# Editing a nanobody against a Chloroflexota DUF4177 domain-containing protein

The target was a DUF4177 domain-containing protein from Chloroflexota: MAATRWLYATVDFIREKAQVTVLMPNGDHRVTAVESEDEAFTVIAQMGSEGWELTGAEQQVRTRVLIEATYTDFRRLWFKKPIDG

Starting nanobody, numbered sequentially rather than by an antibody scheme: QVQLVESGGGLVQAGGSLRLSCAVSGRITSNDVLGWFRQAPGKEREFVAGIDLYDGKTYVADSAKGRFTISRDNAKNSVYLQMDSLKPEDTALYYCAAELTVWDNDLLDWVDYFYWGQGTQVTVSS

Co-folded model of the target and the binder:
């Protein structure tokens, strides 16, 4: 059998906003902004129904330079989906 | 993309008060930080006070704690620095600054941009 081929996507959270990025096989990508964290959870649920699998999560640490504050409310979720599924 | 224009500087006697204003034009969001810095002649620029636009939390340098207060007026898109109990060592050029955090579609990541005003002079005489 041929090896499974995958599409990859991320959901990136920053506080009340999120971005959904789908990585295309040709090296391009598509980015869709999501207006709220609640809408992002709805999108994730829909991604699951469409065959996307959550494969990783990371918390991003960022510094606000002007005030020297470190924030951990930047998060990235990784998803994969079979191309033929 | 963002412009910052300070006003309210001037000459004041020690023990007096001044209120600096920063008019902000352009796109500012809850992801951003606004602040005040100052630079005295022959010295490096130093942080004075800042405000996180997401939660309104304020940060004040140790040298200004209890004397300076940063605030925001949502209606006028302005940021203020109330300076009380002024001392001669507060004499400096005061700058408004912004740190914007914006998604970059090419890097697929959040990128920070920094903007500075031209400064307003504060002089405190003894």

Everything said here about structures and binding comes from computational predictions, not measurements.

## CDR3 and CDR2 against the target's strands

In the first trial, p.Leu108Gln in CDR3 lowered predicted affinity. Leu108 had rested against target Thr21 and His29, with a backbone hydrogen bond to target Arg76. Glutamine kept all of this and added a hydrogen bond to Thr21, but binder Trp103 lost contact with target Val31. The new bond may not have repaid the cost of taking a polar amide out of water.

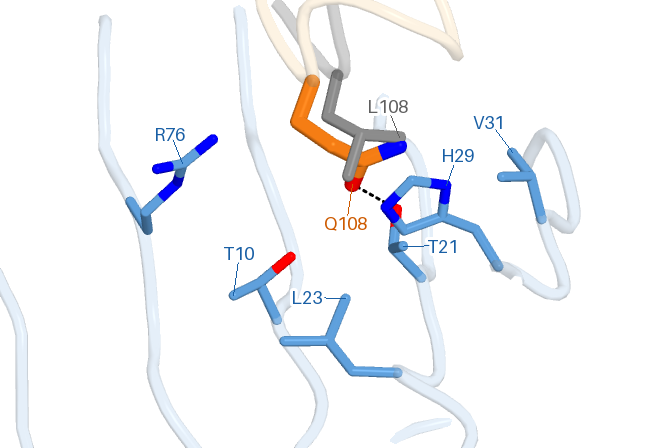
The p.Leu108Gln edit near target Thr21, His29, Val31 and Arg76, with the old side chain gray, the new one orange and target residues blue. The close-ups each come from a single predicted structure, whose polar contacts are dashed; the text goes by what most predictions agree on, which may be fewer bonds.

The CDR2 edit p.Tyr59Ile left computed binding about the same and was not kept. Tyrosine had touched target Ile67 and Ala69, whereas isoleucine reached only Ile67, and binder Leu108 slipped off target Thr21. Hydrophobic contact with Ile67 was apparently enough at this position.

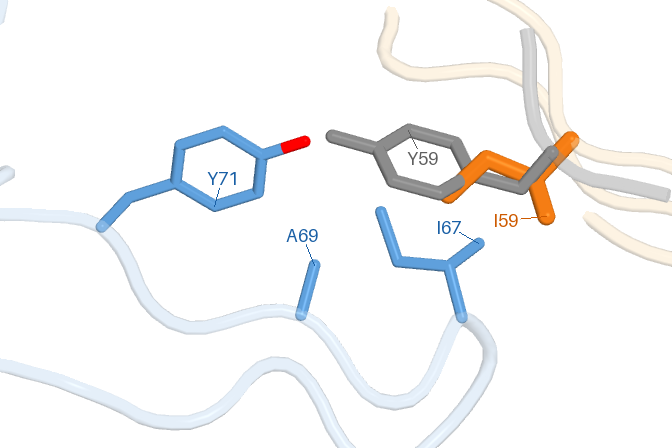
The p.Tyr59Ile edit with target Ile67, Ala69 and Tyr71.

With p.Thr101Leu in CDR3, predicted affinity rose, and this became the best design so far. Threonine had touched target Ile14 and hydrogen-bonded to target Arg64; leucine lay against target Phe74 instead. Binder Glu99 gained a salt bridge and a backbone hydrogen bond with Arg64, and binder Tyr54 gained a hydrogen bond to target Glu16. Binder Asn31, Trp103 and Asn105 gave up some contact. Leucine probably suited the nonpolar patch better while freeing Arg64 for a charged partner.

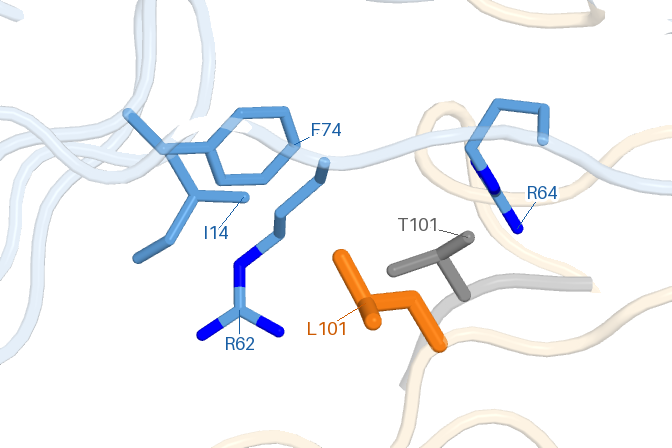
The p.Thr101Leu edit among target Ile14, Arg62, Arg64 and Phe74.

On that background, p.Trp110Gln was predicted to weaken binding. The CDR3 tryptophan had covered target Ile14 and Gln19 and made a backbone hydrogen bond to target Arg62. Glutamine touched target Ile14 and Phe74 but lost the rest, and binder Asp109 lost its salt bridge to target Arg76. The broad indole ring may have braced this stretch of loop in a way a flexible amide could not.

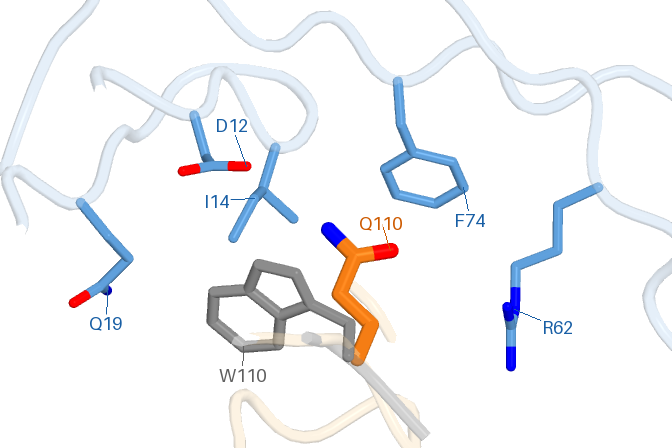
The p.Trp110Gln edit with target Ile14, Gln19, Arg62 and Phe74.

Computed binding went down sharply with p.Trp103Thr, also in CDR3. Trp103 had leaned on target Gln19, but the threonine variant could not be placed reliably on the target, so its contacts could not be read. That modest contact hardly explained so large a drop; perhaps the ring also supported the loop's shape.

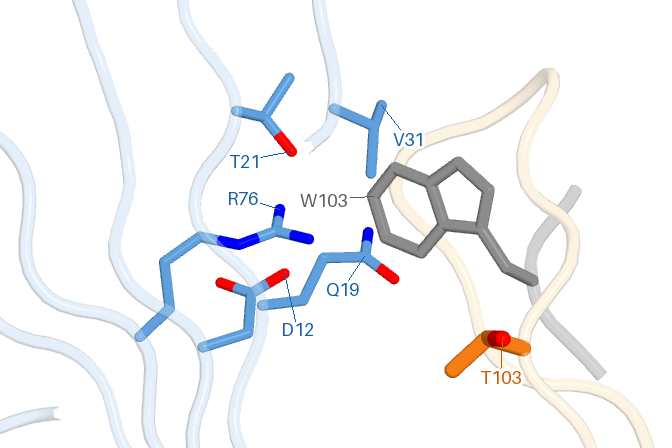
The p.Trp103Thr edit near target Asp12, Gln19 and Val31.

## CDR1 and the surface around the target's Leu66 loop

The CDR1 edit p.Ser30Leu was predicted to be harmless but brought no gain, so serine stayed. It had only grazed target Lys17, and leucine found no lasting partner. The extra hydrophobic surface seemingly had nothing to cover.

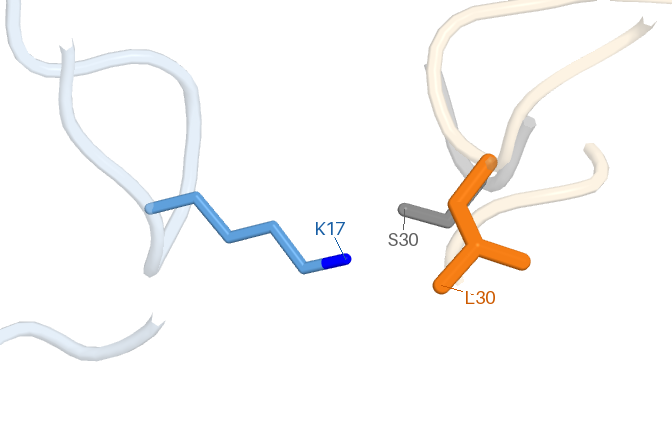
The p.Ser30Leu edit beside target Lys17.

Predicted affinity fell with p.Gly50Met in CDR2. Glycine had scarcely reached target Ile67, while methionine pressed against target Leu66 and Ile67. However, binder Ala97 lost its contact with Leu66. The added side chain may have crowded the target's loop out of its seat, so the space beside a glycine is not always worth filling.

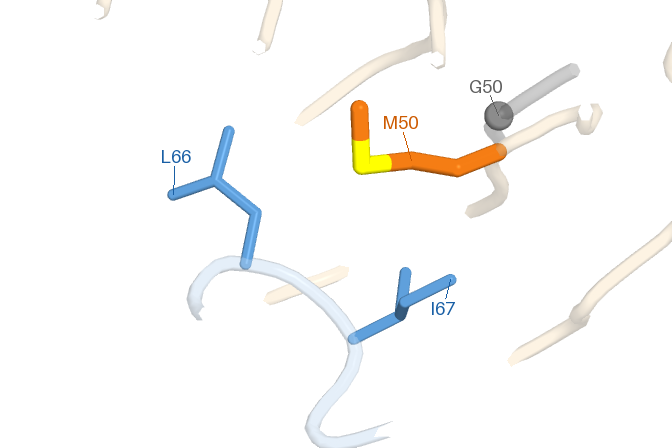
The p.Gly50Met edit with target Leu66 and Ile67.

In CDR1, p.Val33Trp was predicted to be harmful. Tryptophan met the same target residues as valine: Arg64, Leu66 and Ile67. Yet binder Glu99 lost its salt bridge and backbone hydrogen bond with Arg64, and binder Leu101 shifted from target Phe74 to Ile14. The bulky ring likely disturbed its neighbours without reaching any new partner itself.

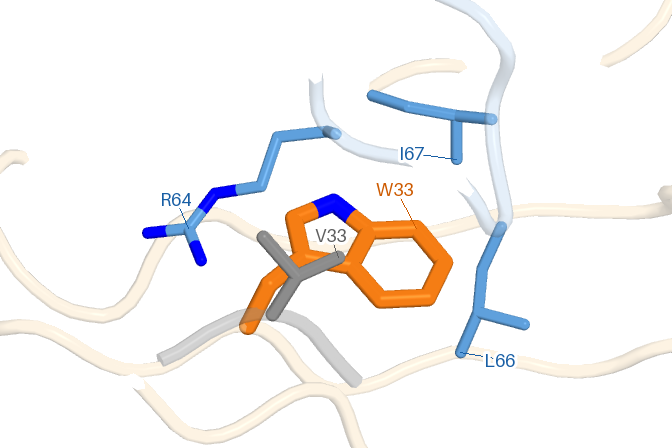
The p.Val33Trp edit with target Arg64, Leu66 and Ile67.

## The His29 edge of the target and the CDR1 rim

The CDR3 edit p.Asn105Asp was predicted to strengthen binding and joined Leu101 in the best design so far. Aspartate touched and hydrogen-bonded to target His29 just as asparagine had, so the contacts did not explain the gain. One possibility is that a carboxylate accepted the histidine's hydrogen bond more strongly than a neutral amide of similar shape.

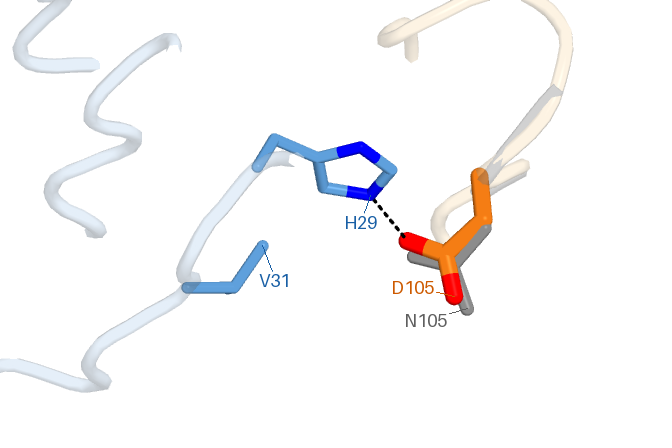
The p.Asn105Asp edit beside target His29 and Val31.

Computed binding was essentially unchanged by p.Thr29Ser, which was not carried forward. Neither side chain at this CDR1 position stayed in contact with the target, so the missing methyl group presumably mattered little.

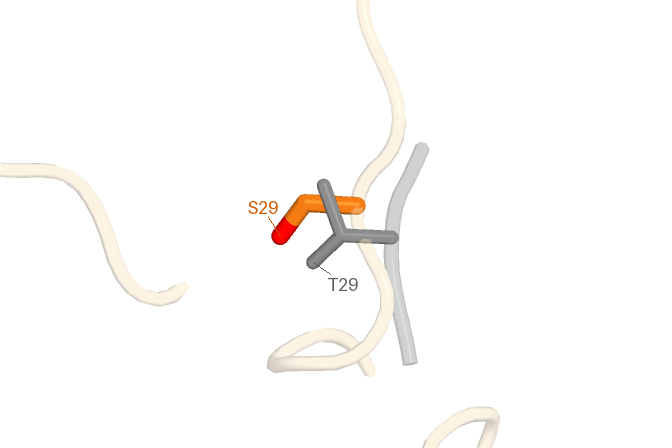
The p.Thr29Ser edit, with no target residue near enough to draw.

Predicted affinity was lower after p.Asp105Tyr. Tyrosine lay against target Val31 and held target His29 only through a backbone hydrogen bond. Binder Leu108 gained contact with target Leu23, but binder Asp109 lost its salt bridge to target Arg76. A compact acceptor aimed at His29 seemed to suit this position better than a large ring.

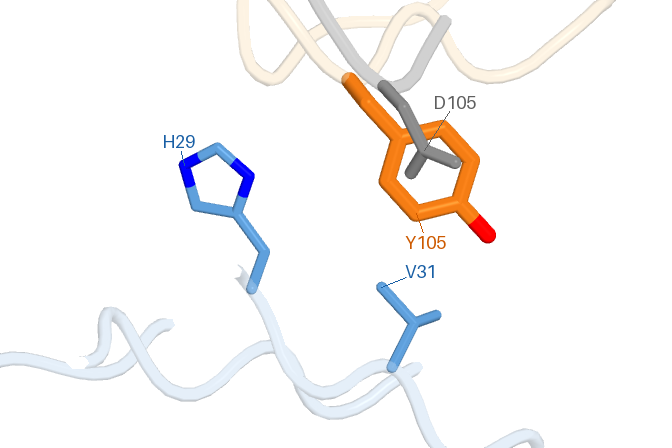
The p.Asp105Tyr edit beside target His29 and Val31.

## The CDR3 stretch near target Arg62 and Arg76

Computed binding went down with p.Asp109Glu. Aspartate had formed salt bridges with target Arg62 and Arg76, and glutamate kept only Arg76. Binder Asp112 took over the pairing with Arg62, but binder Trp110 lost its backbone hydrogen bond to that arginine, and binder Asp52 lost its hydrogen bond to target Tyr71. Since the charge was the same, the extra methylene probably upset the geometry.

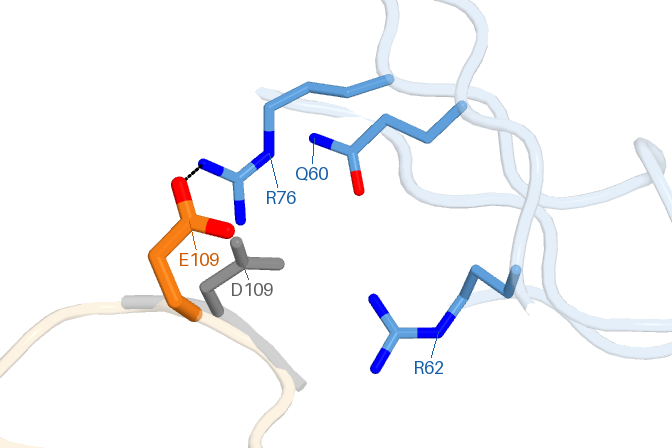
The p.Asp109Glu edit with target Gln60, Arg62 and Arg76.

At the same position, p.Asp109Gly was predicted to weaken binding, and aspartate stayed. Glycine could form no salt bridge and merely brushed target Arg76. Together with the glutamate trial, this suggested a need for a carboxylate at the right distance to meet target Arg62.

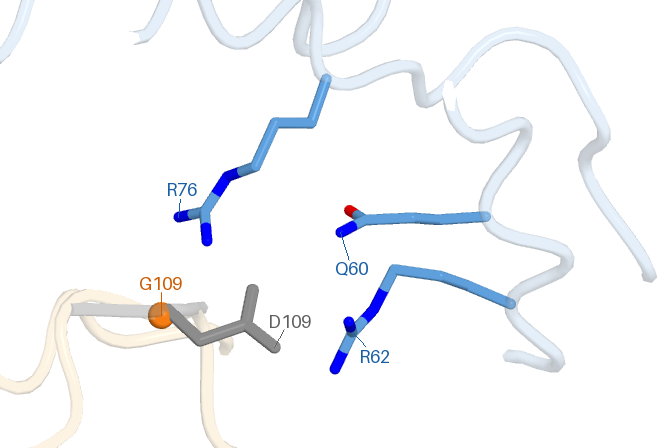
The p.Asp109Gly edit with target Gln60, Arg62 and Arg76.

Further along CDR3, p.Tyr113Ile left predicted affinity about level and was set aside. Neither residue engaged the target consistently, which probably explained why the aromatic ring was dispensable.

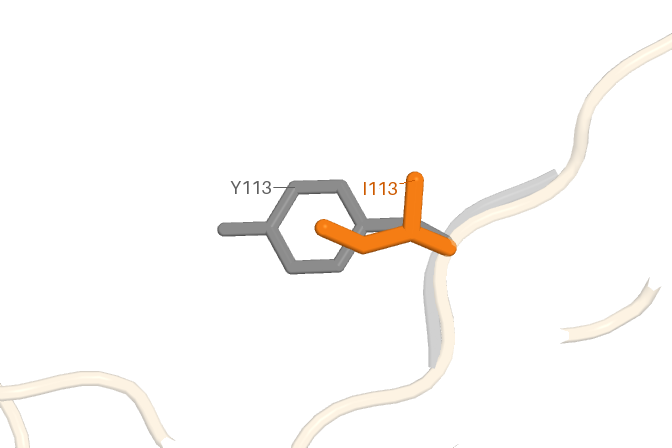
The p.Tyr113Ile edit, with no target residue close enough to show.

## Facing target Arg15, Tyr71 and Arg64

The CDR2 edit p.Asp52Gly was predicted to be harmful. Aspartate had made a salt bridge with target Arg15 and a hydrogen bond to target Tyr71, while glycine hardly reached Tyr71. Binder Tyr59 also left target Ala69, and binder Arg27 came near the similarly charged target Lys17. The position appeared to need a side chain that engaged the surface around Tyr71.

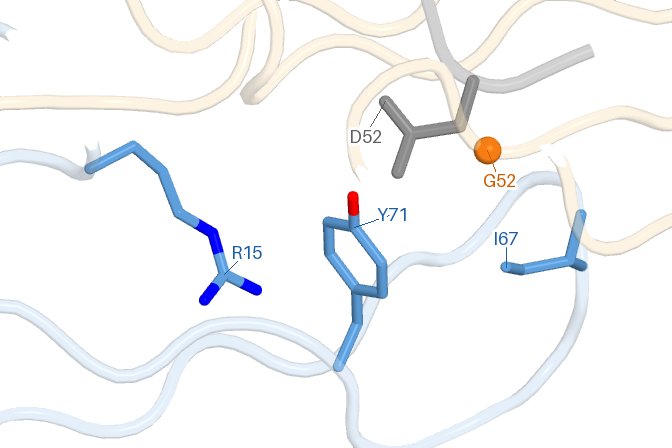
The p.Asp52Gly edit with target Arg15, Ile67 and Tyr71.

Predicted affinity fell with p.Glu99Leu in CDR3. Glutamate had lain along target Arg64, Val65 and Leu66, pairing with the arginine's charge and hydrogen-bonding to the backbone of Val65 and Leu66. Leucine kept only its contact and backbone hydrogen bond with Arg64. Binder Val33 also lost Arg64, and binder Ala97 lost Leu66. Although the target loop's side chains were hydrophobic, its backbone apparently needed a polar partner.

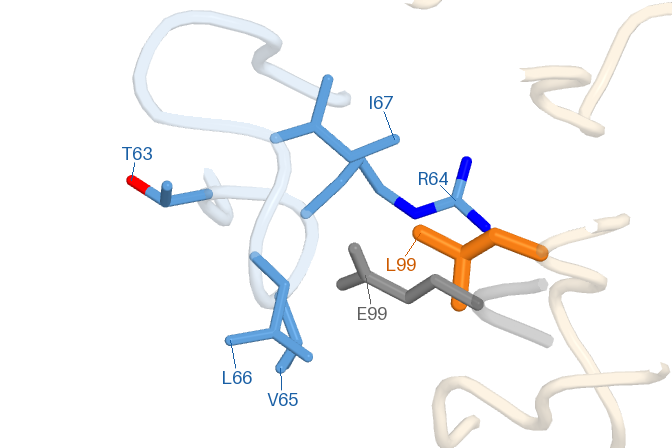
The p.Glu99Leu edit along target Arg64, Val65 and Leu66.

Computed binding went up with p.Asp52His, and the edit was kept. Histidine gave up the salt bridge to target Arg15 and the hydrogen bond to target Tyr71, settling instead against target Ile67 and Tyr71. Binder Asn31 gained contact with target Ile14 and Arg15, including a hydrogen bond to the arginine. Meanwhile, binder Leu101 left target Phe74, and binder Asp109 lost its bridge to target Arg76. The ring's fit, with Asn31 attending to Arg15, plausibly outweighed the lost charge pairs.

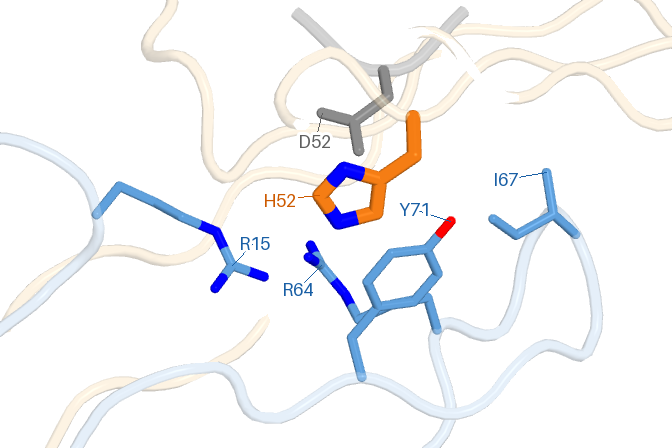
The p.Asp52His edit with target Arg15, Arg64, Ile67 and Tyr71.

## The interface as a whole

The best design overall carried p.Asp52His + p.Thr101Leu + p.Asn105Asp. Its predicted affinity was far higher than the starting nanobody's, and its interface was modelled with confidence.

Final sequence: QVQLVESGGGLVQAGGSLRLSCAVSGRITSNDVLGWFRQAPGKEREFVAGIHLYDGKTYVADSAKGRFTISRDNAKNSVYLQMDSLKPEDTALYYCAAELLVWDDDLLDWVDYFYWGQGTQVTVSS

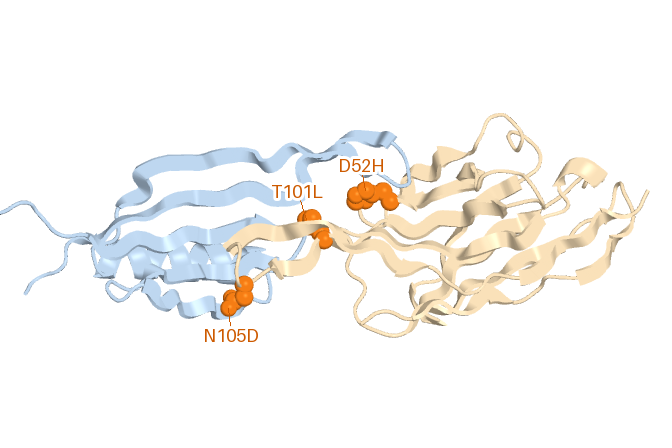
The whole final complex, with the target pale blue, the binder pale orange and the side chains that differ from the start as orange spheres.

The predictions favored a binder that cradled the target's Val65–Ile67 loop with hydrophobic side chains and held its backbone with a carboxylate. Binder Val33, Phe37, Phe47, Ala97, Phe114 and Trp116 lined the cradle, though only Val33 among them was edited. Binder Glu99 supplied the carboxylate and also paired with target Arg64, while binder Gly50 seemed to leave the loop room.

Across the target's strands, the predictions favored tryptophan at binder positions 103 and 110 and leucine at 101 and 108. Short acidic side chains did best at binder 105, facing target His29, and at binder 109, facing target Arg62. At binder 52, a histidine ring against target Ile67 and Tyr71 outdid aspartate, which in turn outdid glycine.

The predictions argued against adding bulk at binder 33, 50 or 105, putting polar residues at 103, 108 or 110, removing the acid at 99 or 109, and lengthening it at 109. The edits tried at binder 29, 30, 59 and 113 made little difference. A new contact at the edited residue did not guarantee higher predicted affinity, so each edit is best judged together with what its neighbours gain or lose.